Q: The target is a response regulator from Oceanospirillales.

Target sequence: MATILLVDDDEQFRYTAKQMLQIDNYRVIEASQGKEAIKALESHHDIELVITDICMPEMDGTELIRSLKERYPSLPVLAISGGQRTLNSRFTLGSARMAGAEQTLTKPISLAKFREAVRESLARSALR

Starting nanobody sequence: EVQLVESGGGLVQAGGSLRLSCVASGISVEDDLLAWYRQPPGNERDWVATIFDEYPLYADSVKGRFTVSRDNAKNTLYLQMNSLEPEDTATYYCWDFSYNIWGQGTLVTVSS

Modelled complex:
Amino acid sequence: MATILLVDDDEQFRYTAKQMLQIDNYRVIEASQGKEAIKALESHHDIELVITDICMPEMDGTELIRSLKERYPSLPVLAISGGQRTLNSRFTLGSARMAGAEQTLTKPISLAKFREAVRESLARSALR
Amino acid sequence: EVQLVESGGGLVQAGGSLRLSCVASGISVEDDLLAWYRQPPGNERDWVATIFDEYPLYADSVKGRFTVSRDNAKNTLYLQMNSLEPEDTATYYCWDFSYNIWGQGTLVTVSS
């Protein structure tokens, strides 16, 4: 059973994404912002994937990804943009990839694509 | 463009039943993940029920009394509420995962 750290400041989205991941037989650890995410990684050494929203109010998600890759270079990161309503979300996803995110998703996110991206990111983690 | 419209709320006596509807536009209830939430007076919104693939999920407080379902032909999510208690009094909201949007809510009042 793989353990996933889910980082998103939107409580309702995070809760429902957690339910989906649990149905797919993952253990989920939640964080509402970047500092919480870092503390969770320090406390839980069995985390195999970080899923993070890149548009969070207290910490730029790209800064979080960069910090995670500096400290945990082999830990895969799946980045999620808050939407495609502005051109900034496309540049933000590009910045997330440059910071080290292995995969990126743009809201609106189809359920099938979300589940596939998680599975693919974990498969890459298992090859480390 | 994407819109969720709840209906079916009202005043009901304890022990009664209501069926709530959430009609979706701009998304498919079959291909998305929708959930019911409720906000009791003076409190925060609480998760109630979600339907995911073929698996309904329920909060402990409503398990066995509420049933979530969908009708793909009508693009509608339902919440069948049985054995209603005064504690079920709340504004009930439909929520969509992909777009992270809410409907306007429908008020349910359960009298003792």
């Amino acid at each position: 059973m793989a353990t996933i750290l889910l980082v998103d400041d939107d409580e309702q989205f995070r809760y429902t994404a957690k339910q989906m991941l649990q149905i797919d037989n993952y253990r989920v650890i939640e964080a509402s912002q970047g500092k919480e995410a870092i503390k969770a990684l320090e406390s839980h050494h069995d985390i195999e994937l970080v899923i993070t929203d890149i548009c969070m109010p207290e910490m730029d998600g790209t800064e979080l990804i960069r910090s995670l890759k500096e400290r945990y270079p082999s830990l895969p990161v799946l980045a999620i943009s808050g939407g495609q309503r502005t051109l900034n979300s496309r540049f933000t996803l590009g910045s997330a990839r440059m910071a080290g995110a292995e995969q990126t998703l743009t809201k609106p996110i189809s359920l099938a694509k979300f589940r596939e991206a998680v599975r693919e990111s974990l498969a890459r983690s298992a090859l480390r | 463009e994407v819109q969720l419209v709840e209906s079916g709320g009202g005043l009901v006596q304890a022990g009664g039943s209501l069926r709530l509807s959430c009609v979706a536009s701009g998304i498919s209830v079959e291909d998305d993940l929708l959930a019911w939430y409720r906000q009791p007076p003076g409190n925060e919104r609480d998760w109630v029920a979600t339907i995911f693939d073929e698996y309904p999920l329920y909060a402990d407080s409503v398990k066995g009394r509420f049933t979530v379902s969908r009708d793909n032909a009508k693009n509608t999510l339902y919440l069948q509420m049985n054995s209603l208690e005064p504690e079920d009094t709340a504004t009930y909201y439909c929520w969509d995962f992909s777009y992270n949007i809410w409907g306007q809510g429908t008020l349910v009042t359960v009298s003792s």

The interfaces are generated by a model and the binding effects predicted from them, so neither is measured.

Do the nanobody mutations T50->P + D53->Q + L57->K, numbered sequentially along the chain, favour or disfavour binding?

A: They are predicted to disfavour it. In the starting design, these CDR2 residues supply a hydrogen bond to target Q19 (T50), a salt bridge to target R115 (D53) and packing against target Q19 and I23 (L57). Proline lacks the hydroxyl and glutamine the charge, which may explain why the variant cannot be placed reliably. The starting design remains the reference, the design each variant is built on and compared with.

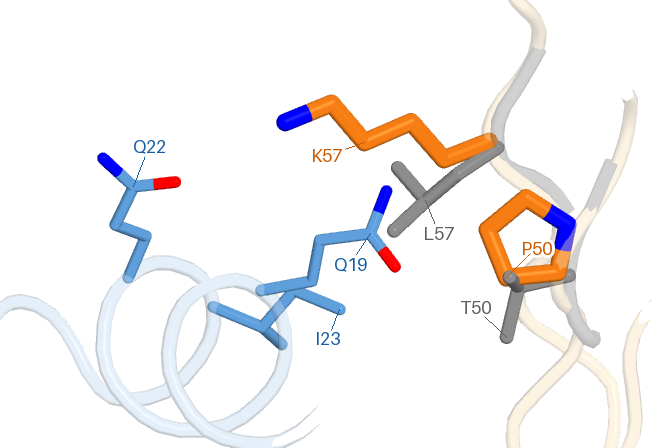
L57->K and T50->P overlaid on the reference pose near target Q19, Q22 and I23, with old side chains gray, new ones orange and target residues blue. Here and below, any dashes link polar atoms that lie close in one sampled model; a bond that most other predictions lack is treated as absent in the text.

Q: Does F52->R + Y99->F compromise recognition of the target?

A: Yes, predicted recognition is compromised. Binder F52 lies against target M20, I23, L111 and R115, while binder Y99 rests on target P108. The new pose is uncertain, but arginine would bring a positive charge to a largely hydrophobic patch beside another arginine.

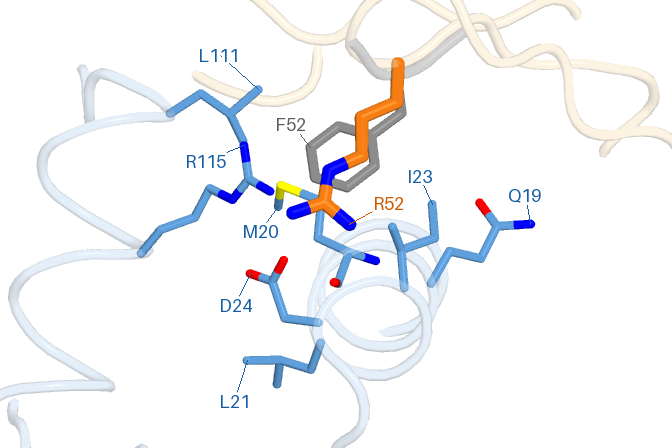
F52->R overlaid on the reference pose, near target M20, I23, L111 and R115.

Q: Weaker or stronger: the binder with L33->I + F97->H?

A: Weaker, by prediction. Binder L33 in CDR1 touches target T16 and M20, and binder F97 in CDR3 nestles among target F13, A17, M20 and I109. The smaller, more polar histidine probably suits that pocket poorly, though no dependable pose emerges and isoleucine may share the blame.

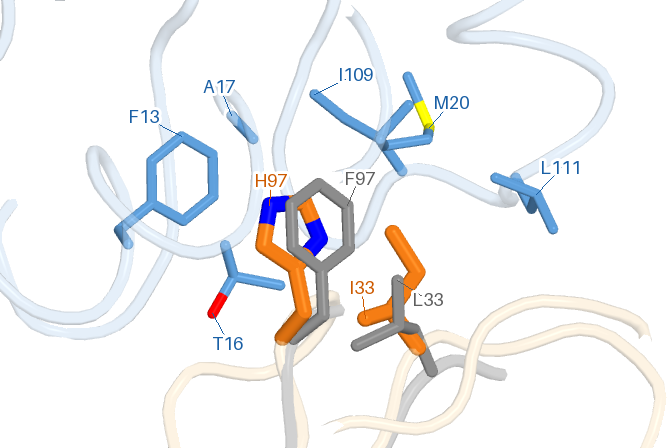
F97->H and L33->I with target F13, T16, A17, M20 and I109.

Q: Real talk, is F52->R + L57->E bad news for binding?

A: Yes, predicted binding suffers. Both original side chains help cover target I23, and both replacements are charged. Burying charges against this helix would plausibly be costly, although the variant's contacts remain unresolved.

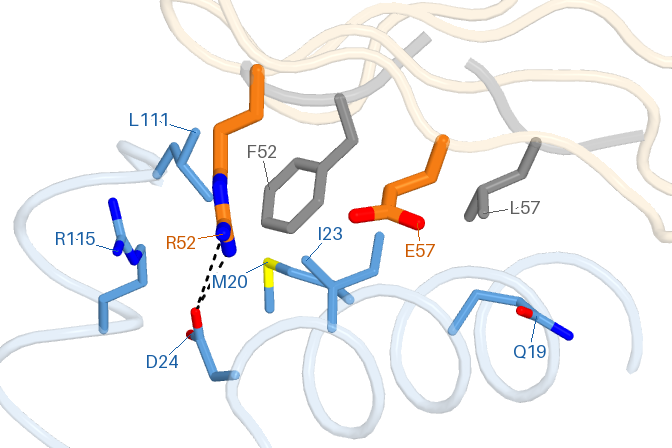
F52->R and L57->E with target Q19, M20, I23 and R115.

Q: Would D31->L + F52->I + W95->E hurt how this binder sticks to the target?

A: Yes, it's predicted to hurt. Binder D31 only grazes target L111, but F52 covers the hydrophobic patch and W95 spans target Q12, F13 and T16. Losing both aromatic rings is a likely cause, though there is no trustworthy pose to confirm it.

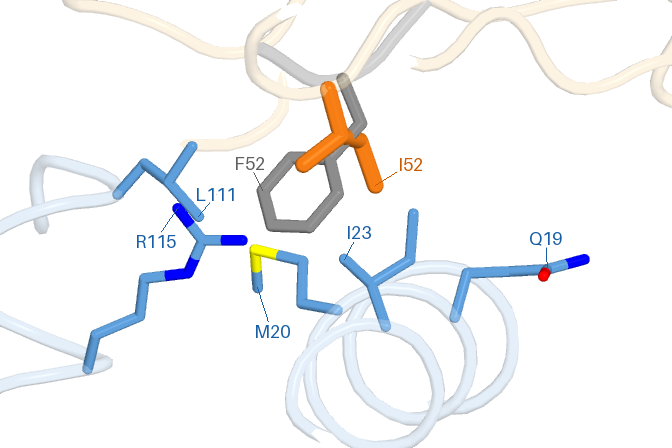
F52->I with target M20, I23, L111 and R115.

Q: Comment on whether T50->M + W95->L + S98->V favours or disfavours binding.

A: It disfavours predicted binding and leaves the pose in doubt. Binder T50 hydrogen-bonds to target Q19, and binder S98 to the backbone of target I109. Both hydroxyls disappear while the broad tryptophan shrinks to leucine, so the cause cannot be assigned to one mutation.

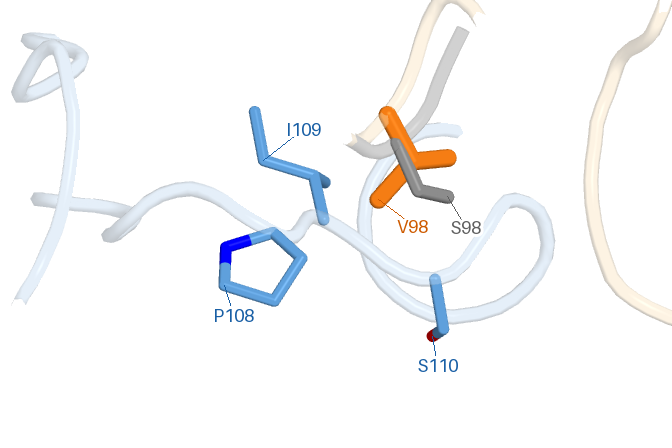
S98->V overlaid on the reference pose, beside target P108, I109 and S110.

Q: Does F52->L + D53->G + S98->P compromise recognition?

A: Yes, recognition is expected to suffer. Leucine trims the cover over the hydrophobic patch, glycine cannot pair with target R115, and proline has no hydrogen to donate to the backbone of target I109. These are chemical inferences, since the variant has no settled placement.

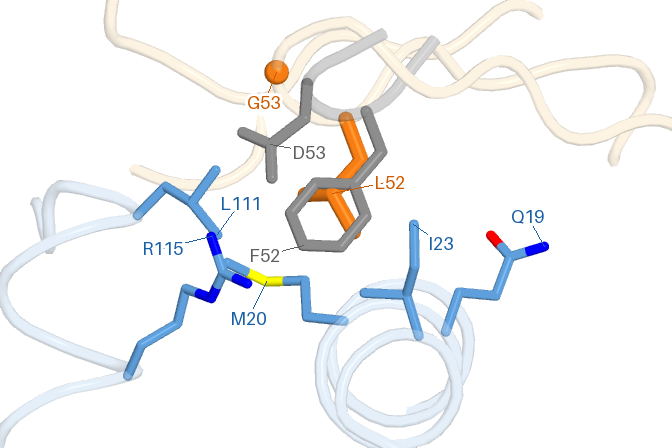
F52->L and D53->G with target M20, I23, L111 and R115.

Q: Weaker or stronger: the binder with L33->V + Y55->H?

A: Far stronger in the prediction, and this becomes the reference. Binder V33 keeps target M20 and trades target T16 for L111. Binder H55 settles against target I23, which tyrosine only brushed. The smaller side chains may let the loops seat better, though neither earns the credit alone. The gain comes despite binder Y37 losing its hydrogen bond to target T16, and binder F52 and L57 losing their packing with target R115 and I23, respectively.

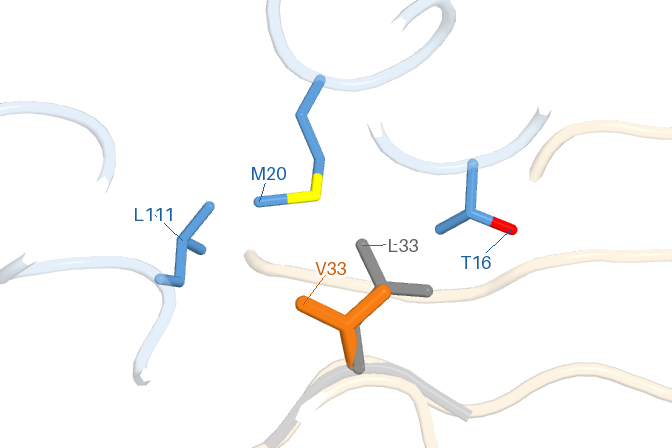
L33->V with target T16, M20 and L111.

Q: Is D53->N + F97->R bad news for binding?

A: Yes, predicted binding suffers badly. Asparagine removes the charge that pairs with target R115, and arginine replaces the ring lying against target F13, T16, A17 and M20. No reliable pose results, but a charge seems ill suited to that mostly nonpolar pocket.

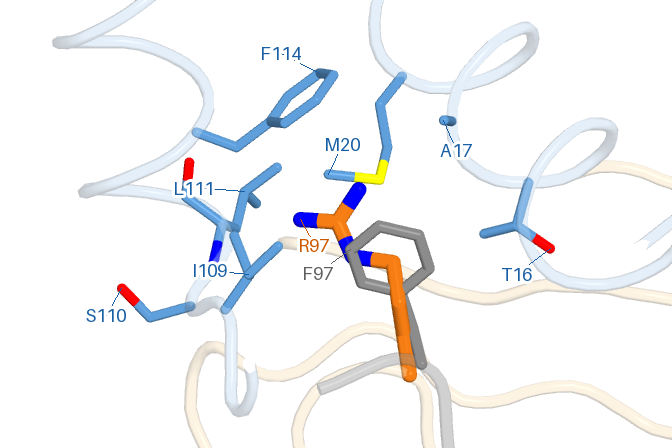
F97->R overlaid on the reference pose, near target A17, M20, I109 and F114.

Q: Would V29->I + V33->L + H55->Y hurt how the binder sticks?

A: Yes, it's expected to hurt. Binder position 29 has no lasting target contact either way. The restored L33 reaches target T16 again and Y55 still meets target I23. Elsewhere, binder L57 regains target I23, but binder W95 loses target Q12, and binder F97 exchanges target T16 and M20 for F114. The bulkier residues may be unsettling the CDR3 aromatics.

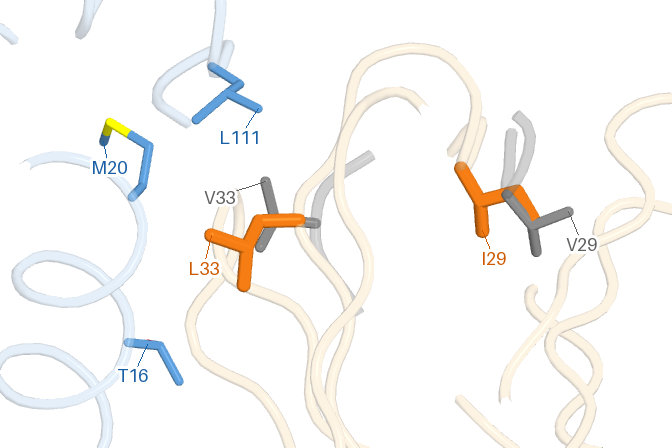
V33->L and V29->I with target T16, M20 and L111.

Q: Does L57->E + F97->L favour or disfavour binding?

A: It strongly disfavours modelled binding. Binder L57, which leans on target Q19, becomes charged, and the pocket beside target F13 loses its aromatic occupant. Hydrophobicity alone may not be enough at binder position 97, but the second mutation and an uncertain pose leave that open.

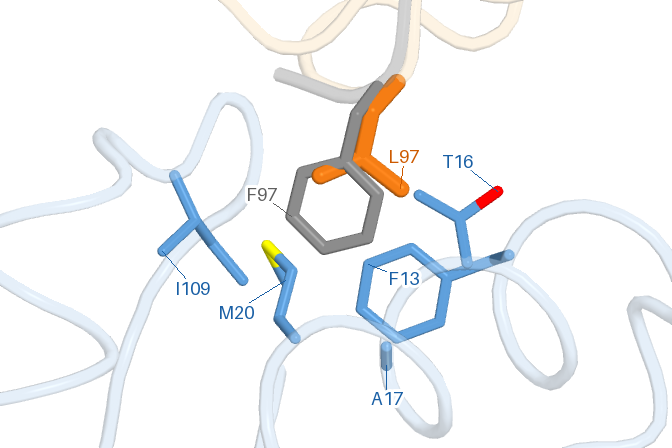
F97->L with target F13, T16, A17, M20 and I109.

Q: Does T50->I + F52->W compromise recognition?

A: Yes, severely, according to the prediction. Binder W52 touches the same target residues as phenylalanine: Q19, M20, I23 and L111. Binder I50 meets target T16 in place of the hydrogen bond to target Q19, and framework W47 also loses hold of that glutamine. The added bulk may disturb the fit along this helix.

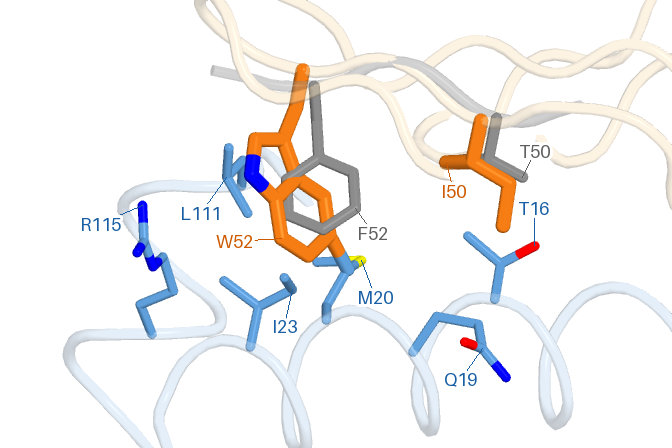
F52->W and T50->I with target T16, Q19, M20, I23 and L111.

Q: Weaker or stronger: the binder with F52->L + F97->W?

A: Neither: predicted binding is about the same, and the reference stays. Binder W97 keeps the pocket contacts, extends to target I109 and F114, and hydrogen-bonds to the backbone of target F13. Meanwhile, binder L52 falls short of target L111, binder T50 loses its bond to target Q19, and binder S98 its backbone bond to target I109. Gains and losses may cancel.

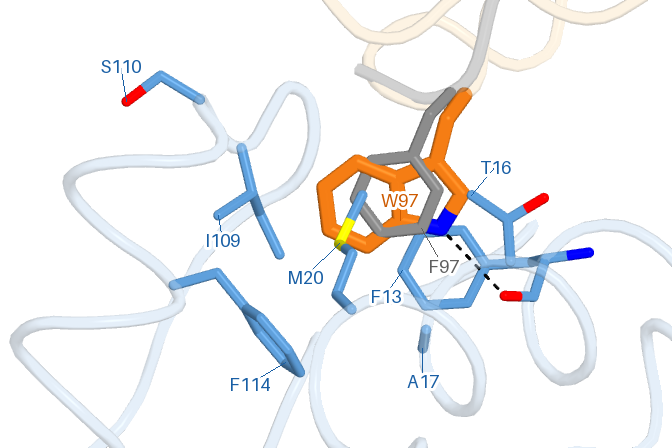
F97->W with target F13, A17, M20, I109 and F114.

Q: Real talk, is V33->L + Y99->E bad news for binding?

A: Yes, computed binding falls sharply. The larger leucine returns beside target M20, and glutamate replaces the ring resting on target P108. Aromatic rings pack well against proline, so that loss could matter, though the variant's geometry is too uncertain to tell.

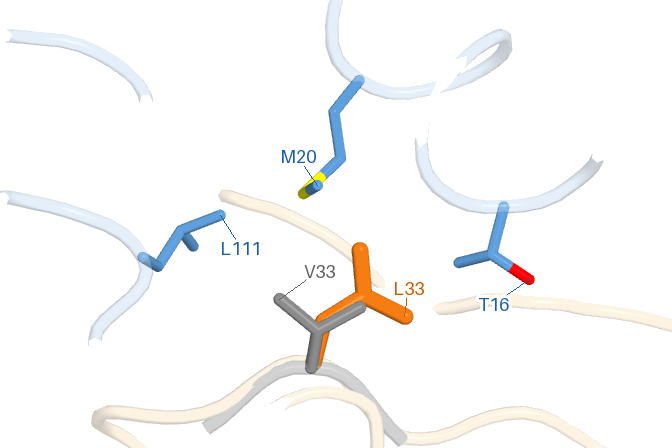
V33->L with target T16, M20 and L111.

Q: Would D53->Y + Y99->T hurt how the binder sticks?

A: Yes, it's predicted to hurt a great deal. Binder Y53 touches target L111 but gives up the salt bridge to target R115. Binder T99 hardly reaches target P108, and neighbouring S98 loses a hydrogen bond to target I109. The new packing apparently cannot repay those losses.

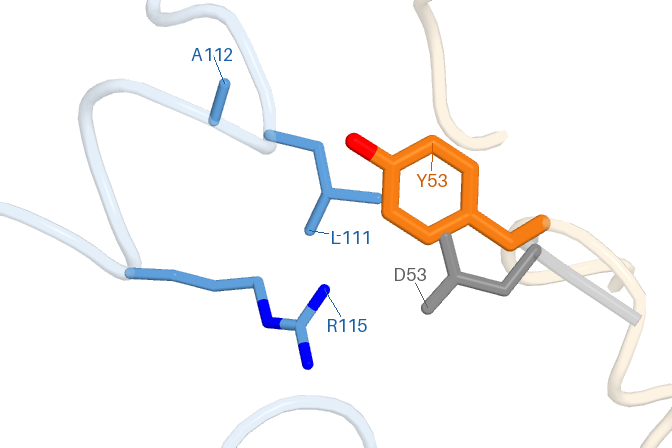
D53->Y with target L111, A112 and R115.

Q: Comment on whether S98->A + N100->T favours or disfavours binding.

A: It favours predicted binding, and the variant becomes the reference. Binder A98 loses the hydroxyl's bond to target I109 but keeps the bond between their backbones. Binder T100 swaps a hydrogen bond with target D10 for packing against target F13 and K107. Binder V33 and F97 also pick up target T16 and F114, respectively. Close packing may be worth more here than those polar side-chain bonds.

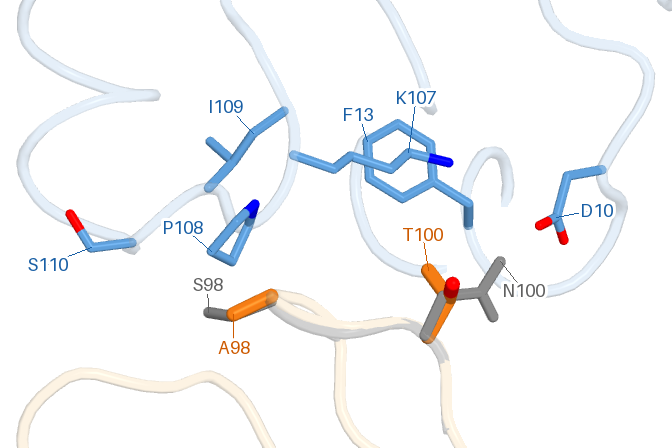
S98->A and N100->T with target D10, F13, K107, P108 and I109.

Q: Does S28->T + D32->A + P56->R compromise recognition?

A: No, predicted recognition improves, making this the reference. None of these binder positions touches the target consistently, before or after. Binder A98 gains packing with target I109, while binder V33 and F97 let go of target T16 and F114. The contacts do not explain the improvement.

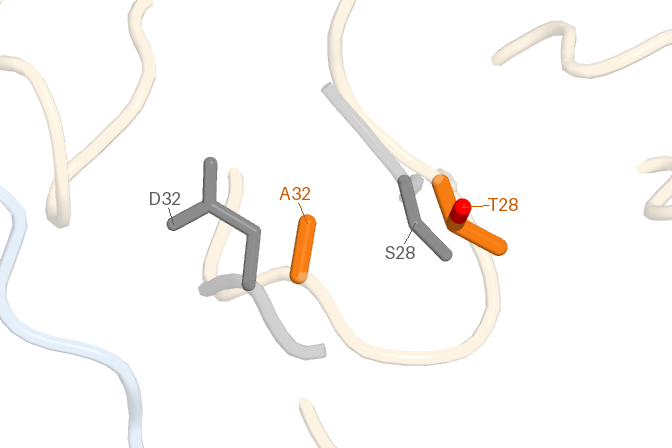
S28->T and D32->A, with no target residue near enough to draw.

Q: Weaker or stronger: the binder with F97->P + Y99->F?

A: Far weaker, as modelled. Binder F99 still rests on target P108, but binder P97 retains only target T16, leaving F13, A17, M20 and I109. Binder T100 also loses target F13 and K107, although binder F52 regains target R115. The emptied pocket, perhaps with a distorted CDR3, is the likeliest explanation.

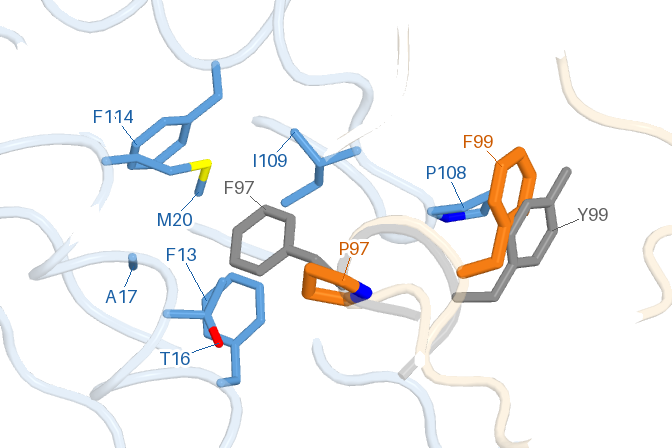
F97->P and Y99->F with target F13, T16, M20, P108 and I109.

Q: Is T28->S + R56->L + F97->W bad news for binding?

A: No, the prediction is roughly neutral, so the reference stays. Binder positions 28 and 56 still lack lasting contacts. Binder W97 again reaches target F114 and hydrogen-bonds to the backbone of target F13, but binder A98 loses its packing with target P108 and I109, along with its backbone bond. The larger ring seems to fit at its neighbour's expense.

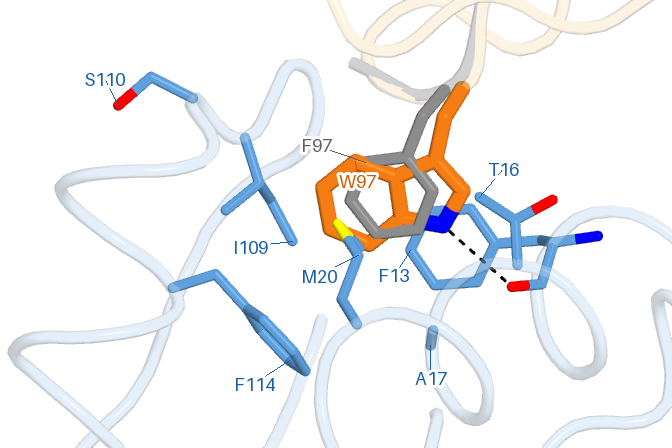
F97->W with target F13, T16, M20, I109 and F114.

Q: Which design comes out best overall?

A: The one carrying S28->T + D32->A + L33->V + Y55->H + P56->R + S98->A + N100->T. It is predicted to bind far better than the start, and its interface is modelled with confidence.

Final sequence: EVQLVESGGGLVQAGGSLRLSCVASGITVEDAVLAWYRQPPGNERDWVATIFDEHRLYADSVKGRFTVSRDNAKNTLYLQMNSLEPEDTATYYCWDFAYTIWGQGTLVTVSS

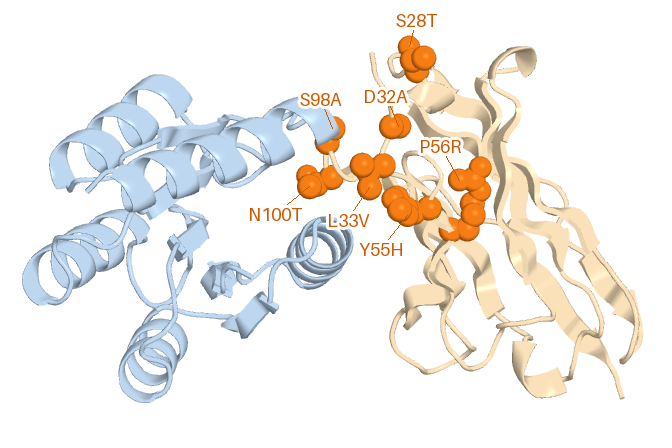
The final complex, with the target pale blue, the binder pale orange and side chains that differ from the start as orange spheres.

Q: What does this target want from a binder?

A: The predictions favour aromatic cover for its helical surface: binder F97 in the pocket of target F13, T16, A17, M20 and I109, binder W95 over target Q12, F13 and T16, and binder F52 over target M20, I23 and L111. Framework Y37, W47 and W102 extend that cover. Tryptophan appears tolerated at binder position 97, with no evident gain.

Around this core, they favour the compact pair V33 and H55, and the pair A98 and T100 along the target loop from K107 to I109. The best design also keeps a hydroxyl at binder position 50 for target Q19, an acid at 53 for target R115 and a ring at 99 for target P108.

They disfavour variants with charges at binder positions 52, 57, 95, 97 or 99, smaller residues at 97, no acid at 53, or added bulk at 50 and 52 together. Because every variant combines mutations, these preferences for individual positions remain inferences.